Researcher: The target is a cupin from an unclassified Limnohabitans, with this sequence: MSHASQLPDCDHSPTGIDGVTWNIMGQVYTPKQYDDKQFVWHATFPEESFVPPHTHPEQDEYLSPLNGSVEVVIEGVRTIVRTGEIGYLPKGIPHAFYNNSGKVVQAIFWAEPAGELPALYRRIHNIANPRKVTEISPEFGVVFEQPISSAR

The starting binder is a nanobody: QVQLQESGGGLEQPGGSLRLSCATSGVGFRLYGMGWYRQAPGKQRELVATFYRSDGTDYADFVEGRFTISRDNAKNTVYLQMNGLRPEDTAVYYCHAQFLDLEAYRILDYWGQGTQVTVSS

In silico complex, binder last:
Amino acid sequence: MSHASQLPDCDHSPTGIDGVTWNIMGQVYTPKQYDDKQFVWHATFPEESFVPPHTHPEQDEYLSPLNGSVEVVIEGVRTIVRTGEIGYLPKGIPHAFYNNSGKVVQAIFWAEPAGELPALYRRIHNIANPRKVTEISPEFGVVFEQPISSAR
Amino acid sequence: QVQLQESGGGLEQPGGSLRLSCATSGVGFRLYGMGWYRQAPGKQRELVATFYRSDGTDYADFVEGRFTISRDNAKNTVYLQMNGLRPEDTAVYYCHAQFLDLEAYRILDYWGQGTQVTVSS
């Protein structure tokens, strides 16, 4: 029996599997389904939420907003992903997210394969310091671009 | 452009209190973190307290519950309430902000000019 078969049915509520909710630098992530082939989570982005440029070397990532829109930057090219659309974030390609919609945006994300993403979110849960997150993340297969120094 | 203006430093006796203020020029929605660092002569600048956009806070171990960071979003101002001051708290205190630059898609650090806090022996 696989590890996934011991989890509850697919979660249809705003809460995560087994009531799990992660605070990821002020964003709320809840796991909705996972096995070794994919990981699906719900994300709540407060206004002006920003995820800095980062890369998933081994995972393709997708998002679909449930309301409003999310700005996605892929290799410096800005794209707006709207409710009902799917954004594709290819493995190995740097991308960033920004909620400039003026409201709280909720979105479904998924990644193929799951990799170490659930473990990463568990590890960085409630870590408020973004530099600590970027130092930890490579251990779990997520590489942020170099930290920003003082403005010149 | 982000501008940081500190105030509230001065001379105090051991066990006394000071309240530092830092006003910013209206970058609240793009503020990623804001707080205070200090630098004593001959030492490296070190974190005192910071709050983050996520409402999380960090305090240095040496604070030992004596200092409290707070903010007034209506005035775009961050405060450091310093109680139980000790001579080793003597330093220049710098306001620090991490601001997201949406044109560069980068987080930039900004520093105030510093305000002197002196705690007599």

Where does it sit?

Modeller: Numbering sequentially along each chain, its CDR3 loop covers target Phe50, Val73, Tyr98 and Ile148, and binder Asp109 forms a salt bridge with target Arg131. CDR1 and CDR2 meet target Ala128 to Pro130, with CDR2 also reaching Met25 and Glu48. All structures and binding changes here are computed predictions, not laboratory measurements.

Researcher: What happens with phenylalanine in place of Ser54 and serine in place of Glu103 in the binder?

Modeller: The predicted effect is positive, and both swaps carry forward. Ser54 lies against target Met25, whereas the larger ring reaches Pro46, Glu48 and Ser49. Binder Arg53 also gains a salt bridge to target Glu48. Position 103 has no consistent partner either way, so the ring is a plausible contributor, though this variant cannot separate the two.

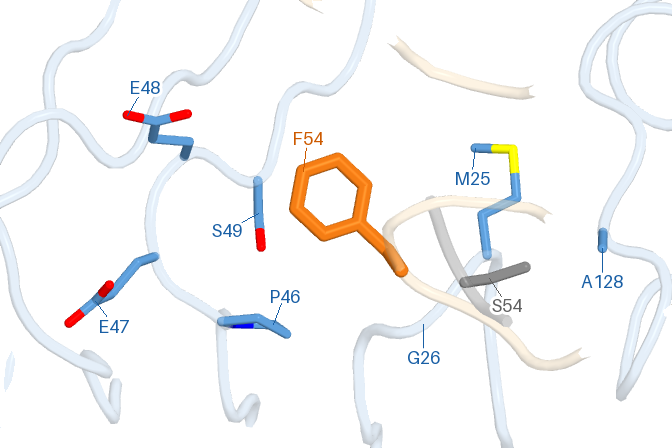
Phenylalanine (new, orange) in place of Ser54 (old, gray), with target residues including Met25, Pro46, Glu48 and Ser49 in blue. Dashes in these pictures mark polar contacts in a single prediction; only those that persist from model to model count as bonds in the text.

Researcher: And threonine in place of both Tyr32 and Asp55?

Modeller: The pair is predicted to be tolerated, without benefit, and is not kept. Position 32 moves from target Pro130 to Phe50. Position 55 exchanges a hydrogen bond to target Asn23 for one to the Ala128 backbone, and also touches Met25. These trades may roughly cancel.

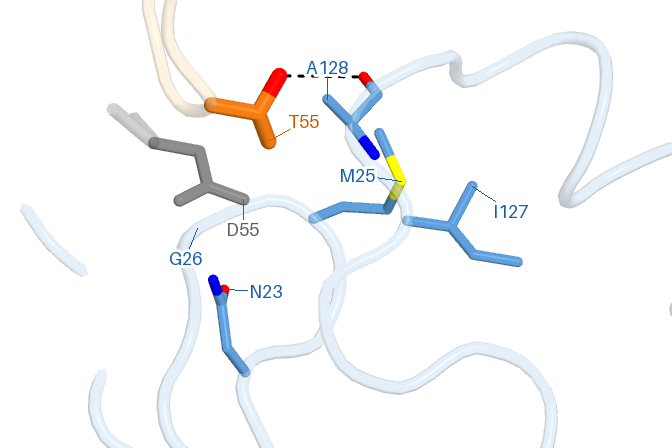
Threonine in place of Asp55, with target Asn23, Met25 and Ala128.

Researcher: What about asparagine in place of Arg53, with glutamate in place of Asp109?

Modeller: This variant is predicted to boost binding and becomes the best design so far. Asn53 gives up the salt bridge to target Glu48. Glu109, one carbon longer than aspartate, keeps the bridge to target Arg131, rests against Pro147, hydrogen-bonds to Ser149 and pairs its backbone with Ile148 and Ser150. Binder Ile107 also bonds backbone to backbone with target Ile148. That strand-like pairing may outweigh the lost bridge.

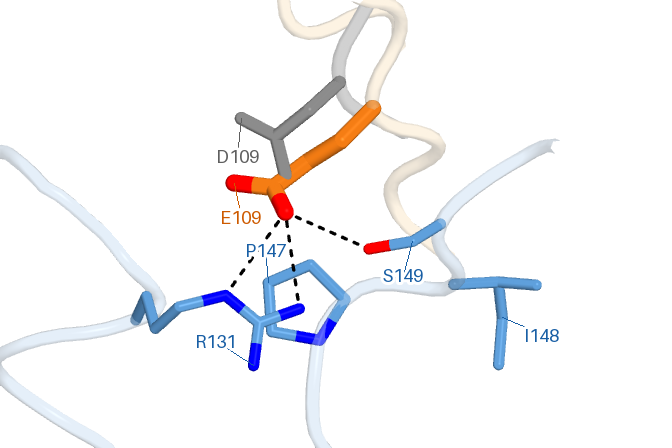
Glutamate in place of Asp109, with target Arg131, Pro147, Ile148 and Ser149.

Researcher: Suppose serine goes back in place of Phe54.

Modeller: The modelled interface deteriorates sharply. The ring's packing against target Glu48 and Ser49 disappears, and serine only grazes Met25, Gly26 and Ala128. As a single swap, this suggests that the ring's bulk matters in this design, and Phe54 stays.

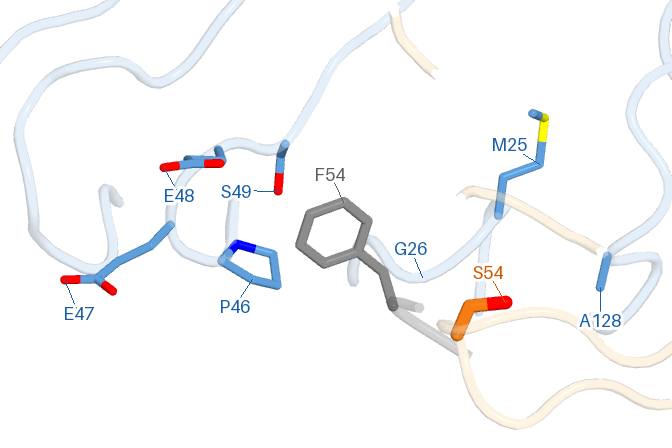
Serine in place of Phe54, with target Met25, Gly26, Glu48 and Ser49.

Researcher: How does tyrosine in place of Arg106 fare?

Modeller: It is predicted to be harmless but no better, so arginine remains. The salt bridge to target Glu145 goes, while the ring lies against Pro53, Glu145 and Pro147. Broader packing seems to compensate for the lost charge pair.

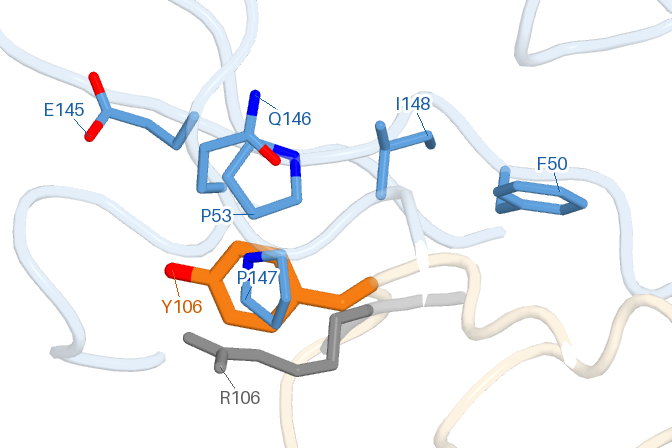
Tyrosine in place of Arg106, with target Pro53, Glu145 and Pro147.

Researcher: And phenylalanine in place of Tyr52, plus glycine in place of Asp55?

Modeller: Together they are predicted to be very damaging, and both are dropped. Phe52 still meets target Ala128 and Asn129 and adds Pro130, but Gly55 loses the hydrogen bond to target Asn23 and the contact with Ala128. Glycine may also loosen CDR2, although neither swap can be blamed alone.

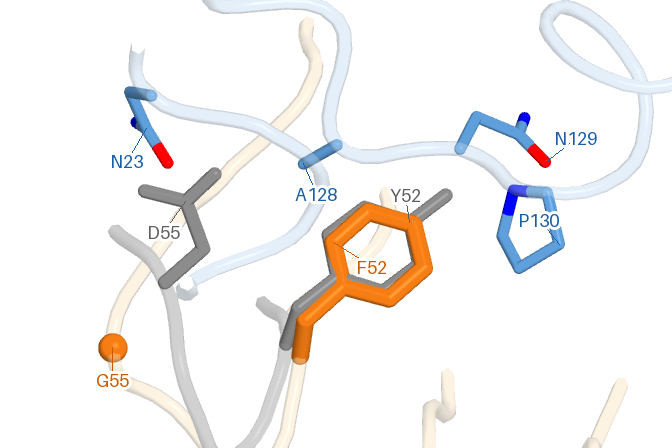
Phenylalanine in place of Tyr52 and glycine in place of Asp55, with target Asn23, Ala128, Asn129 and Pro130.

Researcher: What if aspartate returns in place of Glu109?

Modeller: That is predicted to diminish binding, so glutamate stays. The salt bridge to target Arg131 survives, along with a backbone hydrogen bond to Ser149, but the Pro147 contact and the pairing with Ile148 and Ser150 vanish. The extra carbon probably lets the charge reach its partner while the backbone lines up with the target loop.

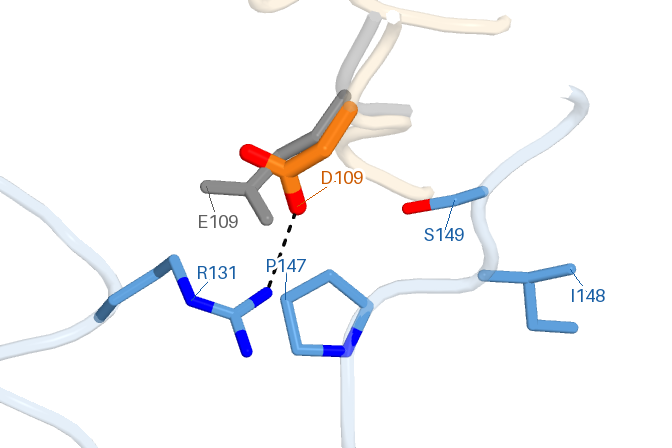
Aspartate in place of Glu109, with target Arg131, Pro147, Ile148 and Ser149.

Researcher: What does phenylalanine in place of Leu100 do?

Modeller: The predicted effect is neutral, and leucine is retained. The ring keeps target Phe50 and adds Tyr98, while binder Arg106 loses its salt bridge to target Glu145. Either hydrophobic side chain appears to suit this aromatic patch.

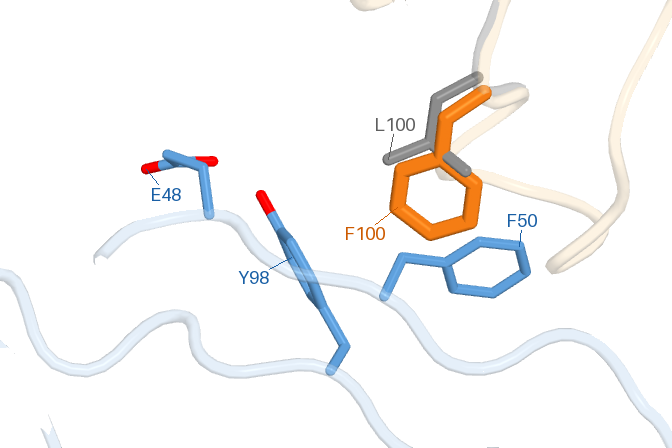
Phenylalanine in place of Leu100, with target Glu48, Phe50 and Tyr98.

Researcher: And methionine in place of Leu108?

Modeller: This swap is predicted to be harmful and is left out. Both side chains lean on target Ile148, so the contacts do not explain the result. One possibility is that flexible methionine fits less snugly than branched leucine.

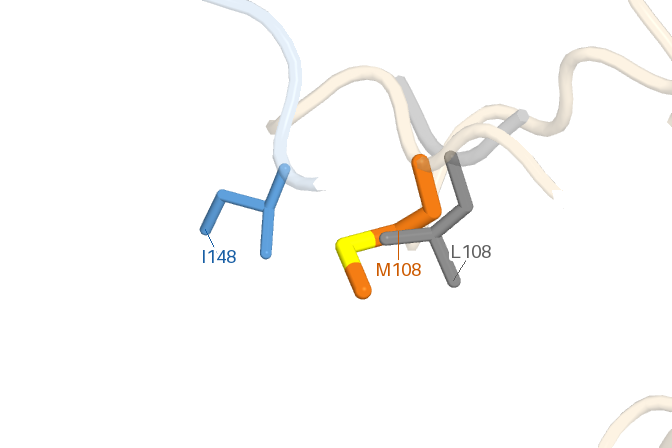
Methionine in place of Leu108, with target Ile148.

Researcher: How about serine in place of Phe54 together with threonine in place of Tyr110?

Modeller: The predicted effect is negative, and neither is adopted. The binder shifts on the target. Ser54 meets target Met25 instead of Glu48 and Ser49, and Thr110 hardly reaches target Ser150, where the tyrosine rests. Removing two rings may cost support, but their separate effects are unresolved.

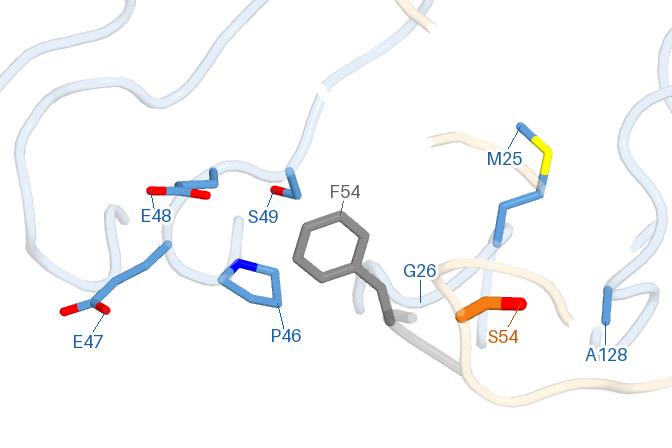
Serine in place of Phe54, with target Met25, Glu48 and Ser49.

Researcher: What about phenylalanine in place of Arg30, in CDR1?

Modeller: It is predicted to diminish binding greatly, so Arg30 stays. Arginine forms a salt bridge with target Glu48 and a hydrogen bond with target Tyr98, and a phenyl ring can supply neither. That loss is a likely cause, but the variant cannot be placed reliably, so its contacts are unknown.

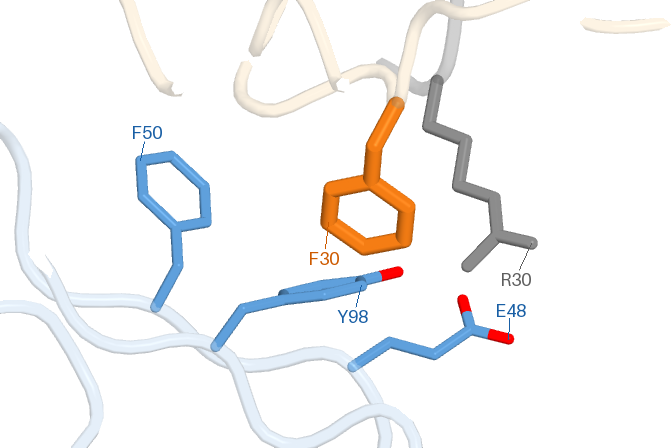
Phenylalanine in place of Arg30, with target Glu48, Phe50 and Tyr98.

Researcher: And glutamine in place of Glu109?

Modeller: The predicted effect is strongly negative, and the swap is discarded. The binder sits differently, with Gln109 holding no lasting contact. Glutamine has glutamate's length without its charge, which suggests that the salt bridge to target Arg131 anchors the neighbouring backbone pairing.

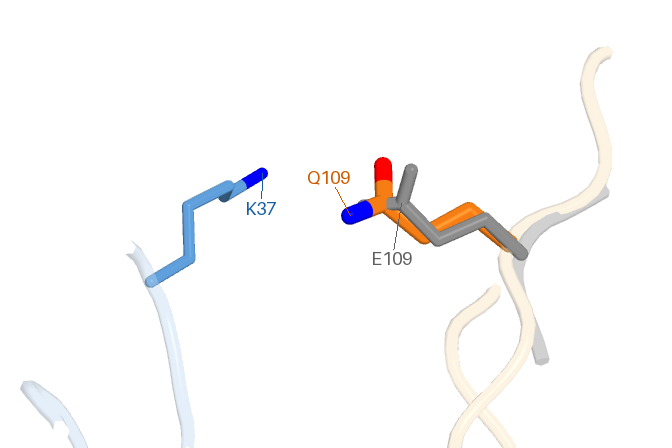
Glutamine in place of Glu109, with the old binder laid onto the new pose and target Lys37 drawn.

Researcher: What comes of glycine in place of Phe54 and phenylalanine in place of Arg106?

Modeller: The pair is predicted to be severely damaging and is not carried forward. It removes the ring lying on target Glu48 and Ser49 and the charge paired with target Glu145. No dependable arrangement of the complex emerges, leaving each swap's share unclear.

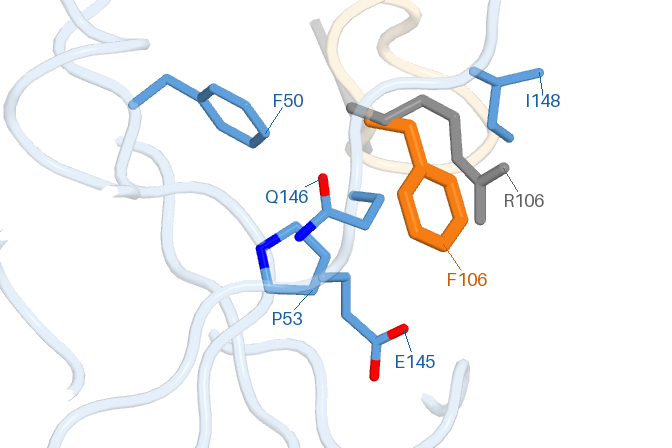
Phenylalanine in place of Arg106, with target Pro53, Glu145 and Ile148.

Researcher: And threonine in place of Asp55, with phenylalanine in place of Tyr105?

Modeller: The modelled interface deteriorates, so both are set aside. Phe105 adds target Arg78, Ala96 and Tyr98 to the existing Phe50 and Val73 contacts. Thr55 touches target Met25, Gly26 and Ala128 but lacks the hydrogen bond to Asn23. Binder Tyr32 and Glu109 also lose hydrogen bonds, to target Ala128 and Ser149 respectively. The added packing may not repay those polar losses.

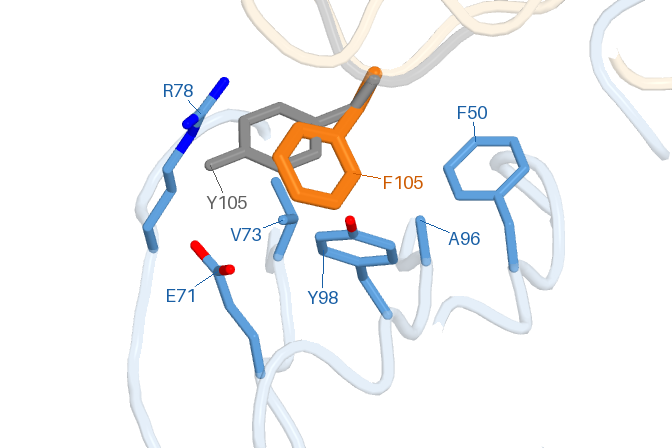
Phenylalanine in place of Tyr105, with target Phe50, Val73, Arg78, Ala96 and Tyr98.

Researcher: What about aspartate in place of the binder's Gln98?

Modeller: It is predicted to be advantageous, making this the best design so far. Glutamine hydrogen-bonds to target Asn129 and touches Pro130. Aspartate instead gives target Arg131 a second acidic partner, which probably accounts for the gain. Meanwhile, binder Tyr52 and Asp58 take up hydrogen bonds to target Asn129, and Tyr52 covers target Pro130.

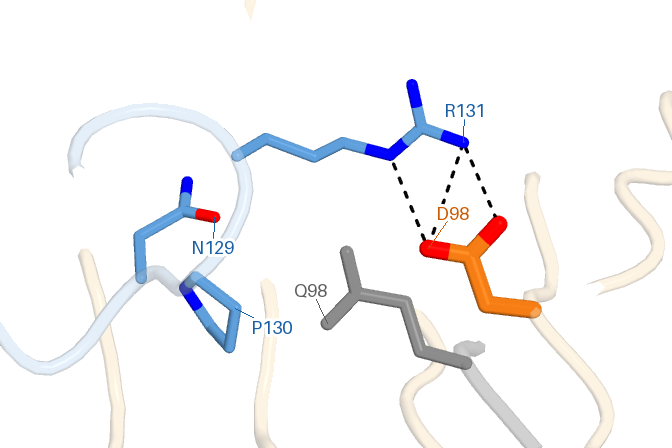
Aspartate in place of Gln98, with target Asn129, Pro130 and Arg131.

Researcher: How do glutamate in place of Asp58 and tyrosine in place of Leu108 fare?

Modeller: They are predicted to be harmful together, and neither is kept. Glu58 preserves the salt bridge to target Lys132 but loses aspartate's hydrogen bond and packing with Asn129. Tyr108 meets target Ile148 just as leucine does. The longer acid may fit poorly, though the bulkier ring could equally contribute.

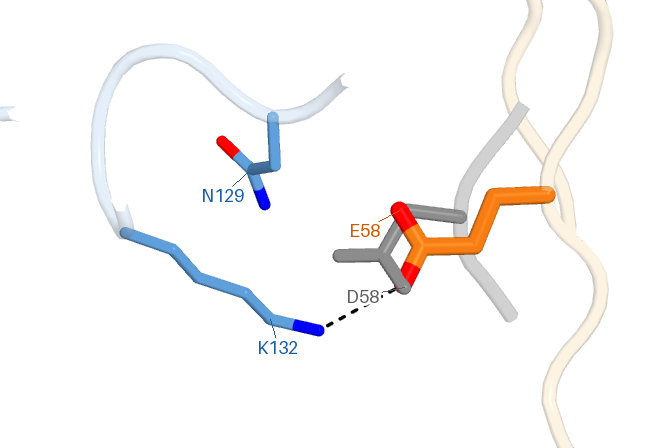
Glutamate in place of Asp58, with target Asn129 and Lys132.

Researcher: And glycine in place of Asp55 on its own?

Modeller: That is predicted to diminish binding, so Asp55 remains. Neither residue has a stable target partner here, yet binder Asp58 loses its bridge to target Lys132, and binder His96 loses contact with target Arg131. The effect looks indirect, perhaps through a more flexible CDR2.

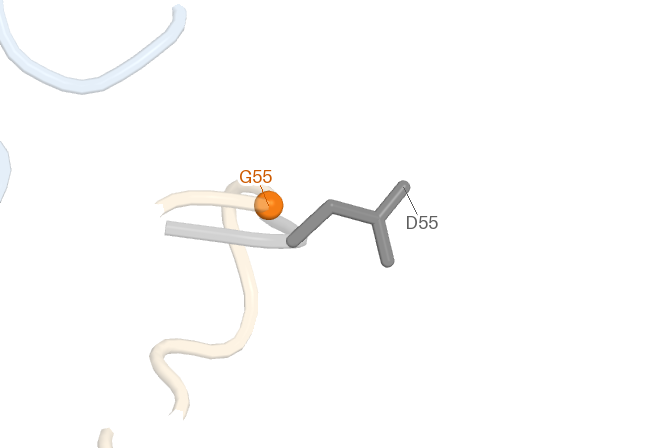
Glycine in place of Asp55, with no target residue near enough to draw.

Researcher: What does serine in place of Phe54 do with Asp98 present?

Modeller: The modelled interface is about as good as before, and Phe54 is retained. In this design the ring rests on target Gly26 rather than Glu48 and Ser49, while serine skims Met25, Gly26 and Ala128. Having left its earlier partners, the ring apparently contributes less, so a swap's cost can depend on the rest of the binder.

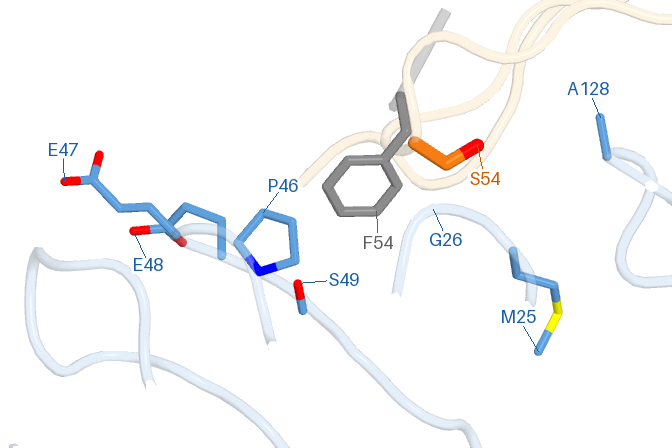
Serine in place of Phe54, with target Met25, Gly26 and Ala128.

Researcher: Which design is best overall?

Modeller: The one that differs from the start by Asn53, Phe54, Asp98, Ser103 and Glu109. It is predicted to bind far better than the starting nanobody, with moderate confidence in its modelled interface.

Its sequence is: QVQLQESGGGLEQPGGSLRLSCATSGVGFRLYGMGWYRQAPGKQRELVATFYNFDGTDYADFVEGRFTISRDNAKNTVYLQMNGLRPEDTAVYYCHADFLDLSAYRILEYWGQGTQVTVSS

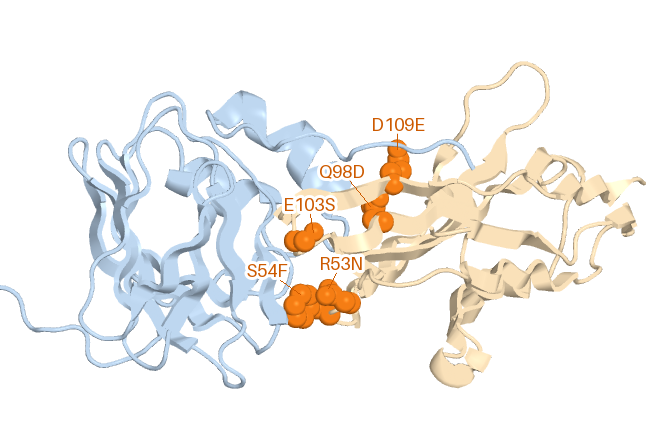
The whole final complex, with the target pale blue, the binder pale orange and side chains that differ from the start as orange spheres.

Researcher: So what does this target want from a binder?

Modeller: Above all, the predictions favor acids around target Arg131: aspartate at binder position 98 and glutamate at 109. At 109, both charge and length seem necessary for backbone pairing with target Ile148 and Ser150. They also favor keeping binder Arg30 opposite target Glu48 and, less certainly, binder Tyr52 and Asp58 beside target Asn129, with the acid also reaching Lys132.

Hydrophobic CDR3 residues at 100, 102, 105 and 107 cover the patch around target Phe50 and Tyr98, and leucine at 108 is preferred to methionine against target Ile148. There is room for phenylalanine at binder position 100 or tyrosine at 106, without predicted gain. Phe54 appears valuable when it reaches target Glu48 and Ser49, but dispensable once binder Asp98 is present.

The predictions argue against shortening or neutralizing the binder's Glu109, putting phenylalanine at 30, or putting glycine at 55, even when that position makes no direct contact.